# Side-chain edits in a nanobody directed at a DUF2059 domain-containing protein

Target, a DUF2059 domain-containing protein: MDIDYSKIEAELVEELALAGLPQPKREELLGKMLEALLKRIFMDTMERLGEKGMTEYESLIETEPSEAAVGKFLEEHIPNYGAFVQDIVDQFKKDIKAVAA

Starting nanobody (VHH): EVQLVESGGGLVQAGGSLRLSCAASGFTSSNDLFTWYRQAPGKEREWVAAIVSAAFIDYADSVKGRFTISRDNSKNTVYLQMNSLKPEDTAVYYCNVDLDFLSPDSEEYWGQGTQVTVSS

The two are predicted to dock like this:
Amino acid sequence: MDIDYSKIEAELVEELALAGLPQPKREELLGKMLEALLKRIFMDTMERLGEKGMTEYESLIETEPSEAAVGKFLEEHIPNYGAFVQDIVDQFKKDIKAVAA
Amino acid sequence: EVQLVESGGGLVQAGGSLRLSCAASGFTSSNDLFTWYRQAPGKEREWVAAIVSAAFIDYADSVKGRFTISRDNSKNTVYLQMNSLKPEDTAVYYCNVDLDFLSPDSEEYWGQGTQVTVSS
């Protein structure tokens, strides 16, 4: 599962008018936003998997699986996982803009 | 006591590879966000890559396709495989953890860093 973080970064810079900030401050904020997004995607994915799905996920992770194997697991449990993640990204951007206003 | 110890840095020629390790101790692992940062001389600290688990990974544009972050939960260790190294990758690399980020008790910790030097 590949999220285009470069596109998300560009959208955040434009939508939040970050280009006017000194480069060190802009990079700091973008890093924190991307960390928060990654946490949000993980939390919402675990919530969608539910208690049983989370248990199966934890068992899978203990086998030290490839990124592809985890992606397959997620797609099997959450059909059209890419669209699910895109909805999270869209909501995250809305939440960030609301706080910045 | 929570500790992060980076290792694996060194001197390498451009085009070469290095693998950094961040060994974490002093806590029970549970929903941790590990992040690699780097700081070159005279520059601000730069975010490089982050991982929660194998499918929950993100990279800075400048390293995407060249660096791979991974995690060994049994050893509580995070790795950064750095391939196709360039002189601009020269920096001290720092490991950071946002420990148990789903808990209200979450805390952030830093390692002391490991030097990576890429010669032309």

The site was largely helical. The binder's CDR2 lay against a nonpolar surface including target Leu38, Ile41, Phe42, Val70 and Leu74. CDR1 met target Glu35 and Lys39, and CDR3 reached Lys39, Phe42 and Met43. All structures were modelled, so every effect on binding is a prediction rather than a measurement. Residues are numbered sequentially along each chain, not by an antibody scheme.

## F101E

F101E in CDR3 left predicted binding about the same, and the starting design remained the parent sequence. Phe101 had rested against target Lys39 and Phe42, whereas glutamate touched only Lys39. Binder Ser53 picked up a contact with Phe42, and the ring at 101 appeared dispensable.

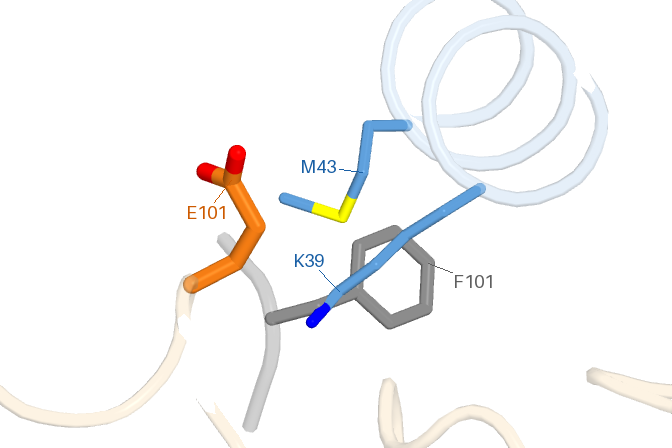
F101E with target Lys39 and Met43, the old binder overlaid on the new pose (old side chain gray, new orange, target residues blue). Only one of the repeated predictions is pictured each time, with dashes for its possible hydrogen bonds; the text follows the consensus of the predictions, so the two can differ.

## L33D and A54K

Combining L33D in CDR1 with A54K in CDR2 gave a predicted loss, and neither was kept. Leu33 had lain against target Glu35 and Lys39, while Ala54 had grazed Pro65, Ser66, Glu67 and Val70. The variant could not be placed reliably on the target, so its contacts were unknown. Either new charge might have been responsible.

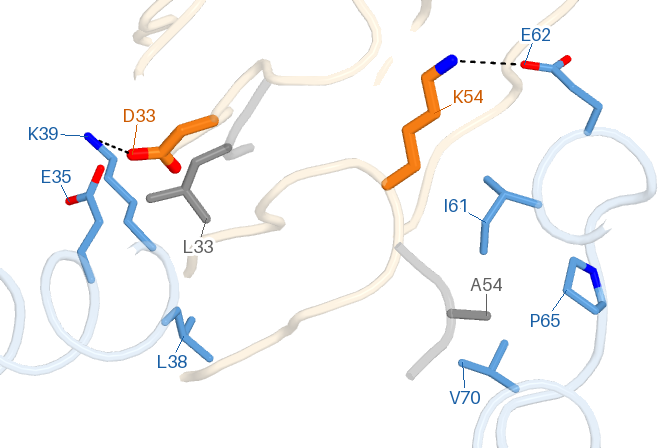
L33D and A54K with target Glu35, Leu38, Lys39, Ile61, Glu62, Pro65 and Val70.

## A55Y

Predicted affinity rose with A55Y in CDR2, which entered the parent sequence. Alanine had reached only target Val70. Tyrosine also met Glu67, Gly71, Leu74 and Tyr81, and hydrogen-bonded to the backbone of target Met1. The large ring probably covered nonpolar surface that a methyl group had left open.

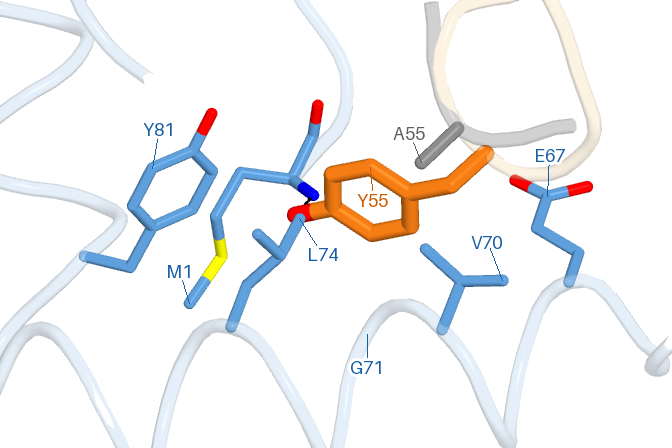
A55Y with target Met1, Glu67, Val70, Gly71, Leu74 and Tyr81.

## L102N

The CDR3 edit L102N came out about level in the prediction and was not retained. Asparagine touched target Met43 as leucine had, while contacts elsewhere were both gained and lost. This position did not seem to require a hydrophobic side chain.

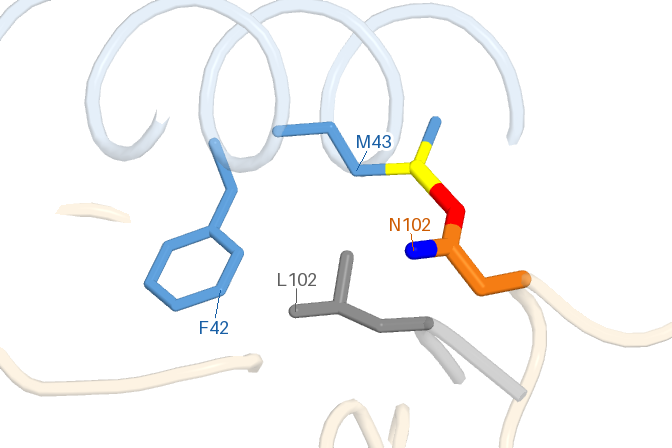
L102N with target Phe42 and Met43.

## V52M

V52M in CDR2 was predicted to diminish binding, so valine stayed. Both residues contacted target Leu38 and Phe42, although binder Asn31 lost its contact with Phe42. The long, flexible methionine may have fitted this spot less well than a compact, branched side chain.

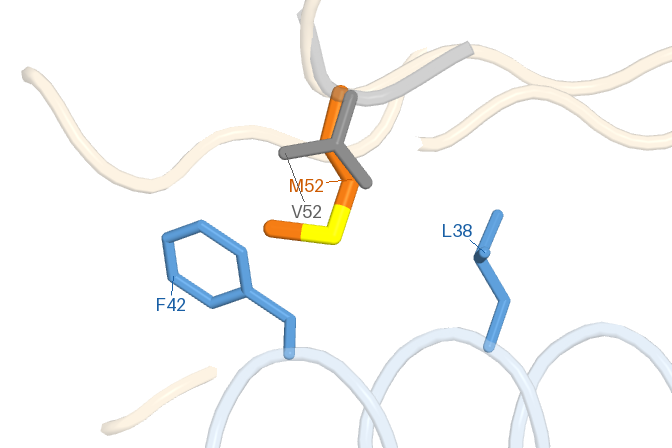
V52M with target Leu38 and Phe42.

## D98E

D98E in CDR3 came out ahead in the prediction and was carried forward. Both acids formed a salt bridge with target Lys39 and sat near the like charge of target Glu35. Glutamate gave up the close packing against Lys39, and contacts elsewhere disappeared, including a hydrogen bond from binder Thr35 to target Glu35. These changes did not explain the gain.

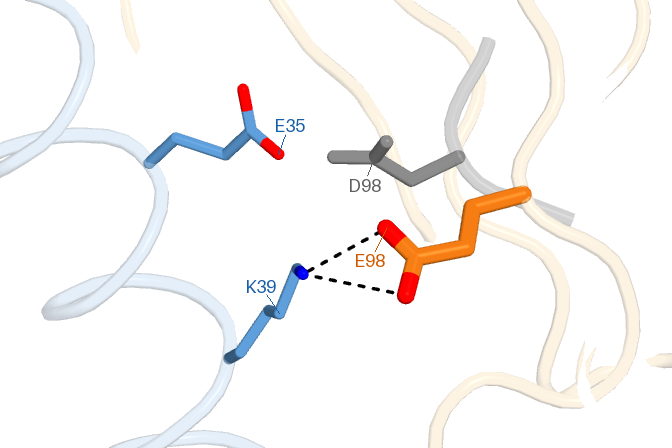
D98E with target Glu35 and Lys39.

## L102Y

Predicted affinity hardly moved with L102Y, and leucine was kept. In the current parent sequence, Leu102 touched target Phe42 and Met43, but tyrosine met only Met43. The larger ring found no additional partner.

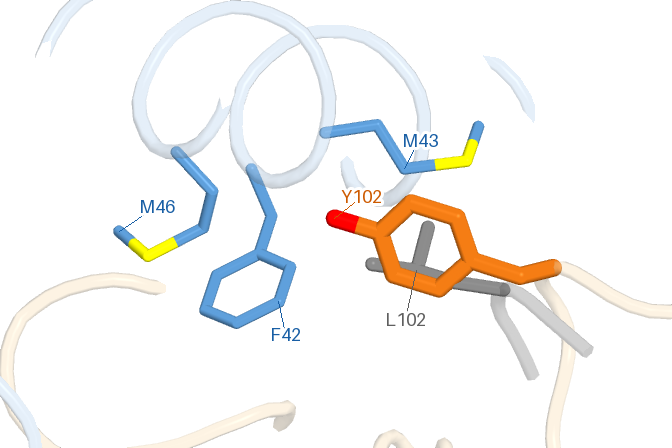
L102Y with target Phe42, Met43 and Met46.

## A54V and D58V

Together, the CDR2 edits A54V and D58V produced a predicted gain, and both joined the parent sequence. Where Ala54 had only skimmed the surface, Val54 settled against target Ser66 and Glu67. Val58 kept aspartate's contact with target Tyr5 and added Leu34 and Leu38. A nonpolar side chain plausibly suited those leucines better than a carboxylate, which is costly to remove from water. Neither edit was tested alone, so the credit could not be divided.

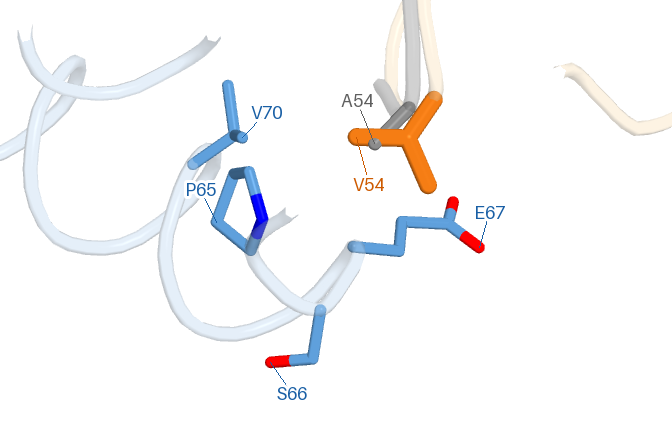
A54V with target Pro65, Ser66, Glu67 and Val70.

## F56D

With F56D in CDR2, predicted affinity fell sharply, and the edit was discarded. Phe56 had nestled among target Ile41, Phe42, Thr45, Tyr57 and Leu74. Aspartate reached only Leu38 and Ile41, and the neighbouring binder residues Val54 and Tyr55 lost some of their partners. The edit probably both vacated a hydrophobic pocket and placed a charge beside nonpolar groups.

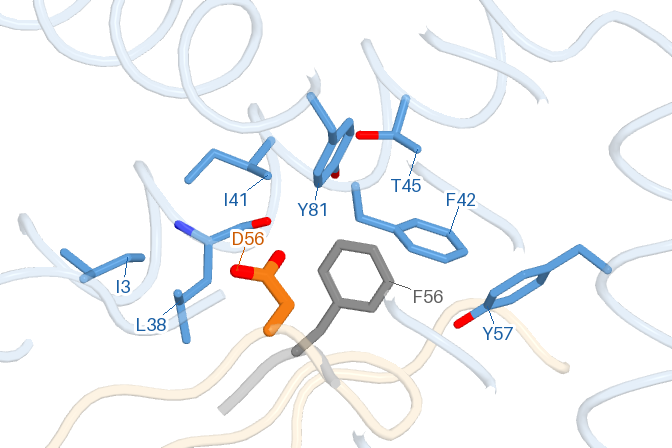
F56D with target Leu38, Ile41, Phe42, Thr45 and Tyr57.

## L102M

L102M made little difference to predicted binding and was not adopted. Methionine reproduced leucine's contacts with target Phe42 and Met43. With polar, aromatic and flexible replacements all about neutral, position 102 appeared permissive.

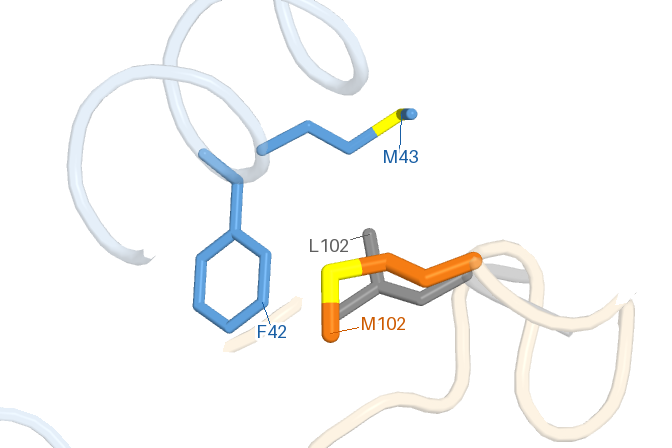
L102M with target Phe42 and Met43.

## L33I and L102M

A variant carrying L33I and L102M roughly matched the parent sequence in the prediction and did not replace it. Ile33 preserved the contacts with target Glu35 and Lys39, and Met102 those with Phe42 and Met43. Because L102M alone had been neutral, isoleucine seemed an adequate substitute for leucine at 33.

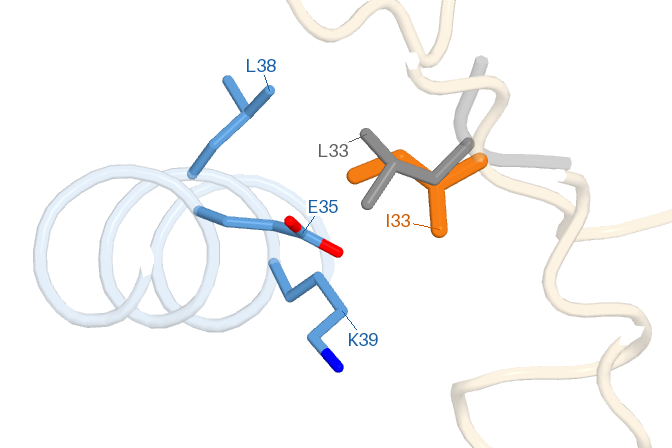
L33I with target Glu35, Leu38 and Lys39.

## A50V

No clear predicted gain or loss followed A50V in CDR2, so alanine remained. Valine turned a marginal contact with target Leu38 into a fuller one, while binder Val54 lost touch with target Ser66. The added packing brought no evident net benefit.

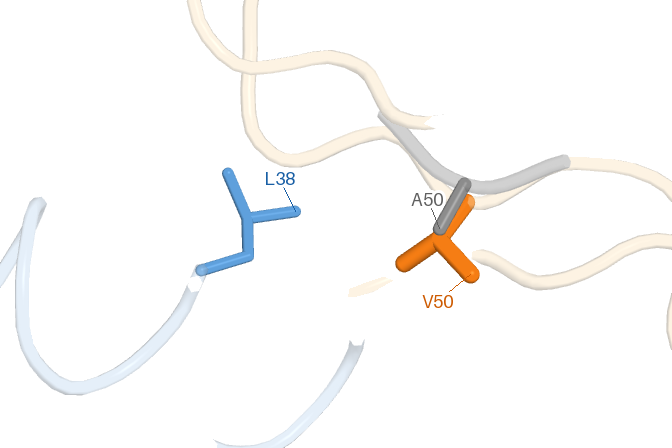
A50V with target Leu38.

## V52M in the updated parent sequence

Predicted binding was much weaker when V52M was made in the parent sequence that now included Val54, Val58 and Glu98, and the edit was rejected. Methionine again met target Leu38 and Phe42, just as valine did, so the contacts did not account for the loss. Its greater size this time might mean that the revised CDR2 had less freedom to accommodate a long side chain.

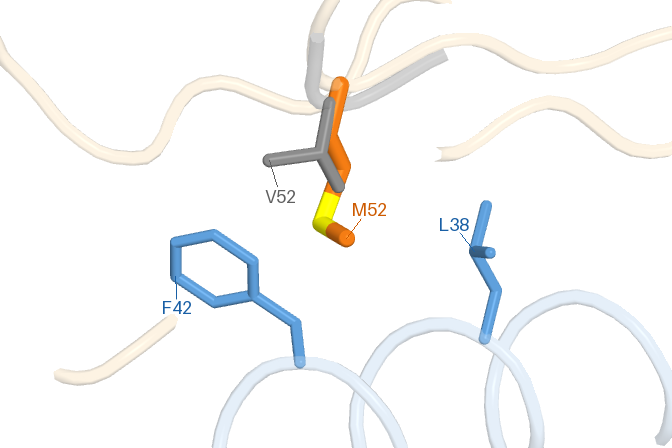
V52M with target Leu38 and Phe42.

## E98F

E98F left predicted affinity essentially unchanged, and glutamate was retained. Phenylalanine lost the salt bridge to target Lys39 and only brushed Glu35, but it also removed a negative charge from beside that glutamate. Lost attraction and relieved repulsion may have roughly cancelled.

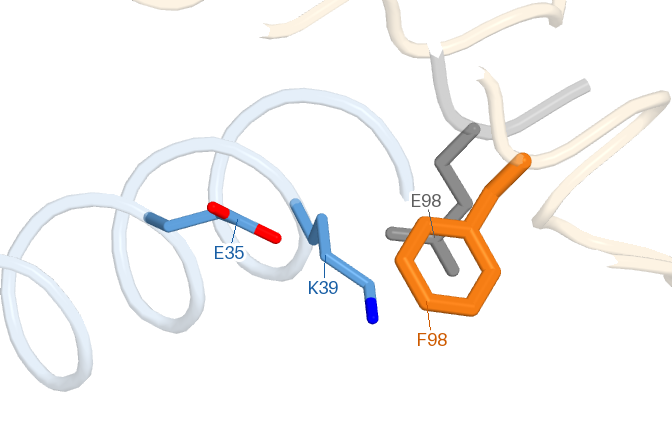
E98F with target Glu35 and Lys39.

## L33N and V52I

The pairing of L33N with V52I came out behind in the prediction and was dropped. Asn33 traded leucine's packing against target Glu35 and Lys39 for a hydrogen bond to Glu35. Ile52 kept target Leu38 and Phe42 and added Lys39. Elsewhere, binder Val54 lost target Ser66 and Glu67, and binder Tyr55 lost Tyr81. This variant alone could not show which edit was at fault.

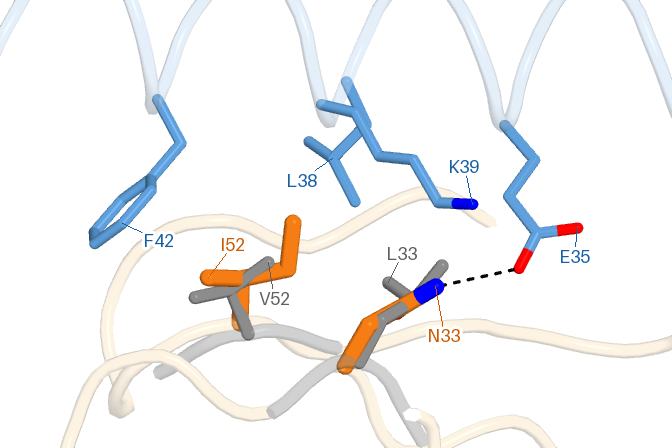
V52I and L33N with target Glu35, Leu38, Lys39 and Phe42.

## L33N

On its own, L33N caused a large predicted loss and was not kept. Asparagine hydrogen-bonded to target Glu35 and still lay against Glu35 and Lys39, yet binder Val54 again lost Ser66 and Glu67, and Tyr55 lost target Gly71. An aliphatic side chain may better suit the hydrocarbon stems of these charged residues and help keep CDR2 seated. The milder loss in the preceding variant suggested that Ile52 had partly compensated.

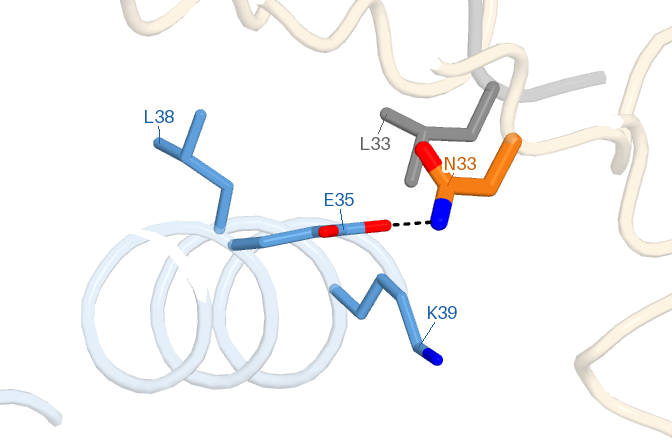
L33N with target Glu35, Leu38 and Lys39.

## The final design: A54V, A55Y, D58V and D98E

The best design came out far ahead of the starting nanobody in the prediction, and its interface was modelled with confidence.

Final sequence: EVQLVESGGGLVQAGGSLRLSCAASGFTSSNDLFTWYRQAPGKEREWVAAIVSVYFIVYADSVKGRFTISRDNSKNTVYLQMNSLKPEDTAVYYCNVELDFLSPDSEEYWGQGTQVTVSS

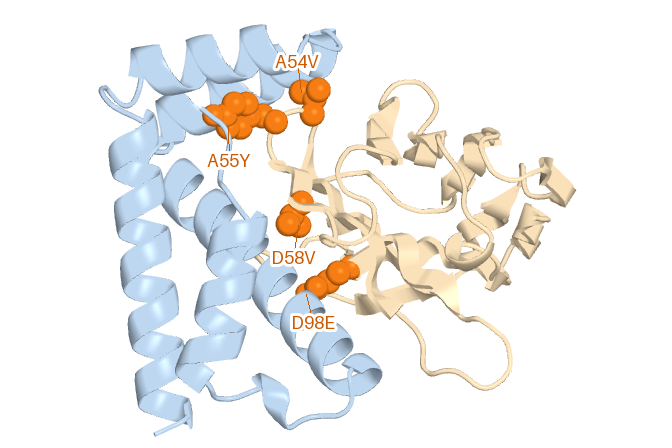
The final complex, with the target in pale blue, the binder in pale orange and the side chains that differ from the start as orange spheres.

The predictions favored a binder that met this target with a largely hydrophobic CDR2. Phe56 filled the pocket around target Ile41, Phe42 and Tyr57, and Tyr55 covered Val70, Gly71, Leu74 and Tyr81. A compact, branched valine suited position 52, and valines at 54 and 58 were favored as a pair. In CDR1, position 33 did best with leucine or isoleucine despite its charged partners.

CDR3 was more tolerant. Glutamate was preferred to aspartate at 98, although phenylalanine did about as well without a salt bridge, and the replacements at 101 and 102 changed little. The predictions argued against aspartate at 56, methionine at 52, asparagine at 33, and the combination of Asp33 with Lys54.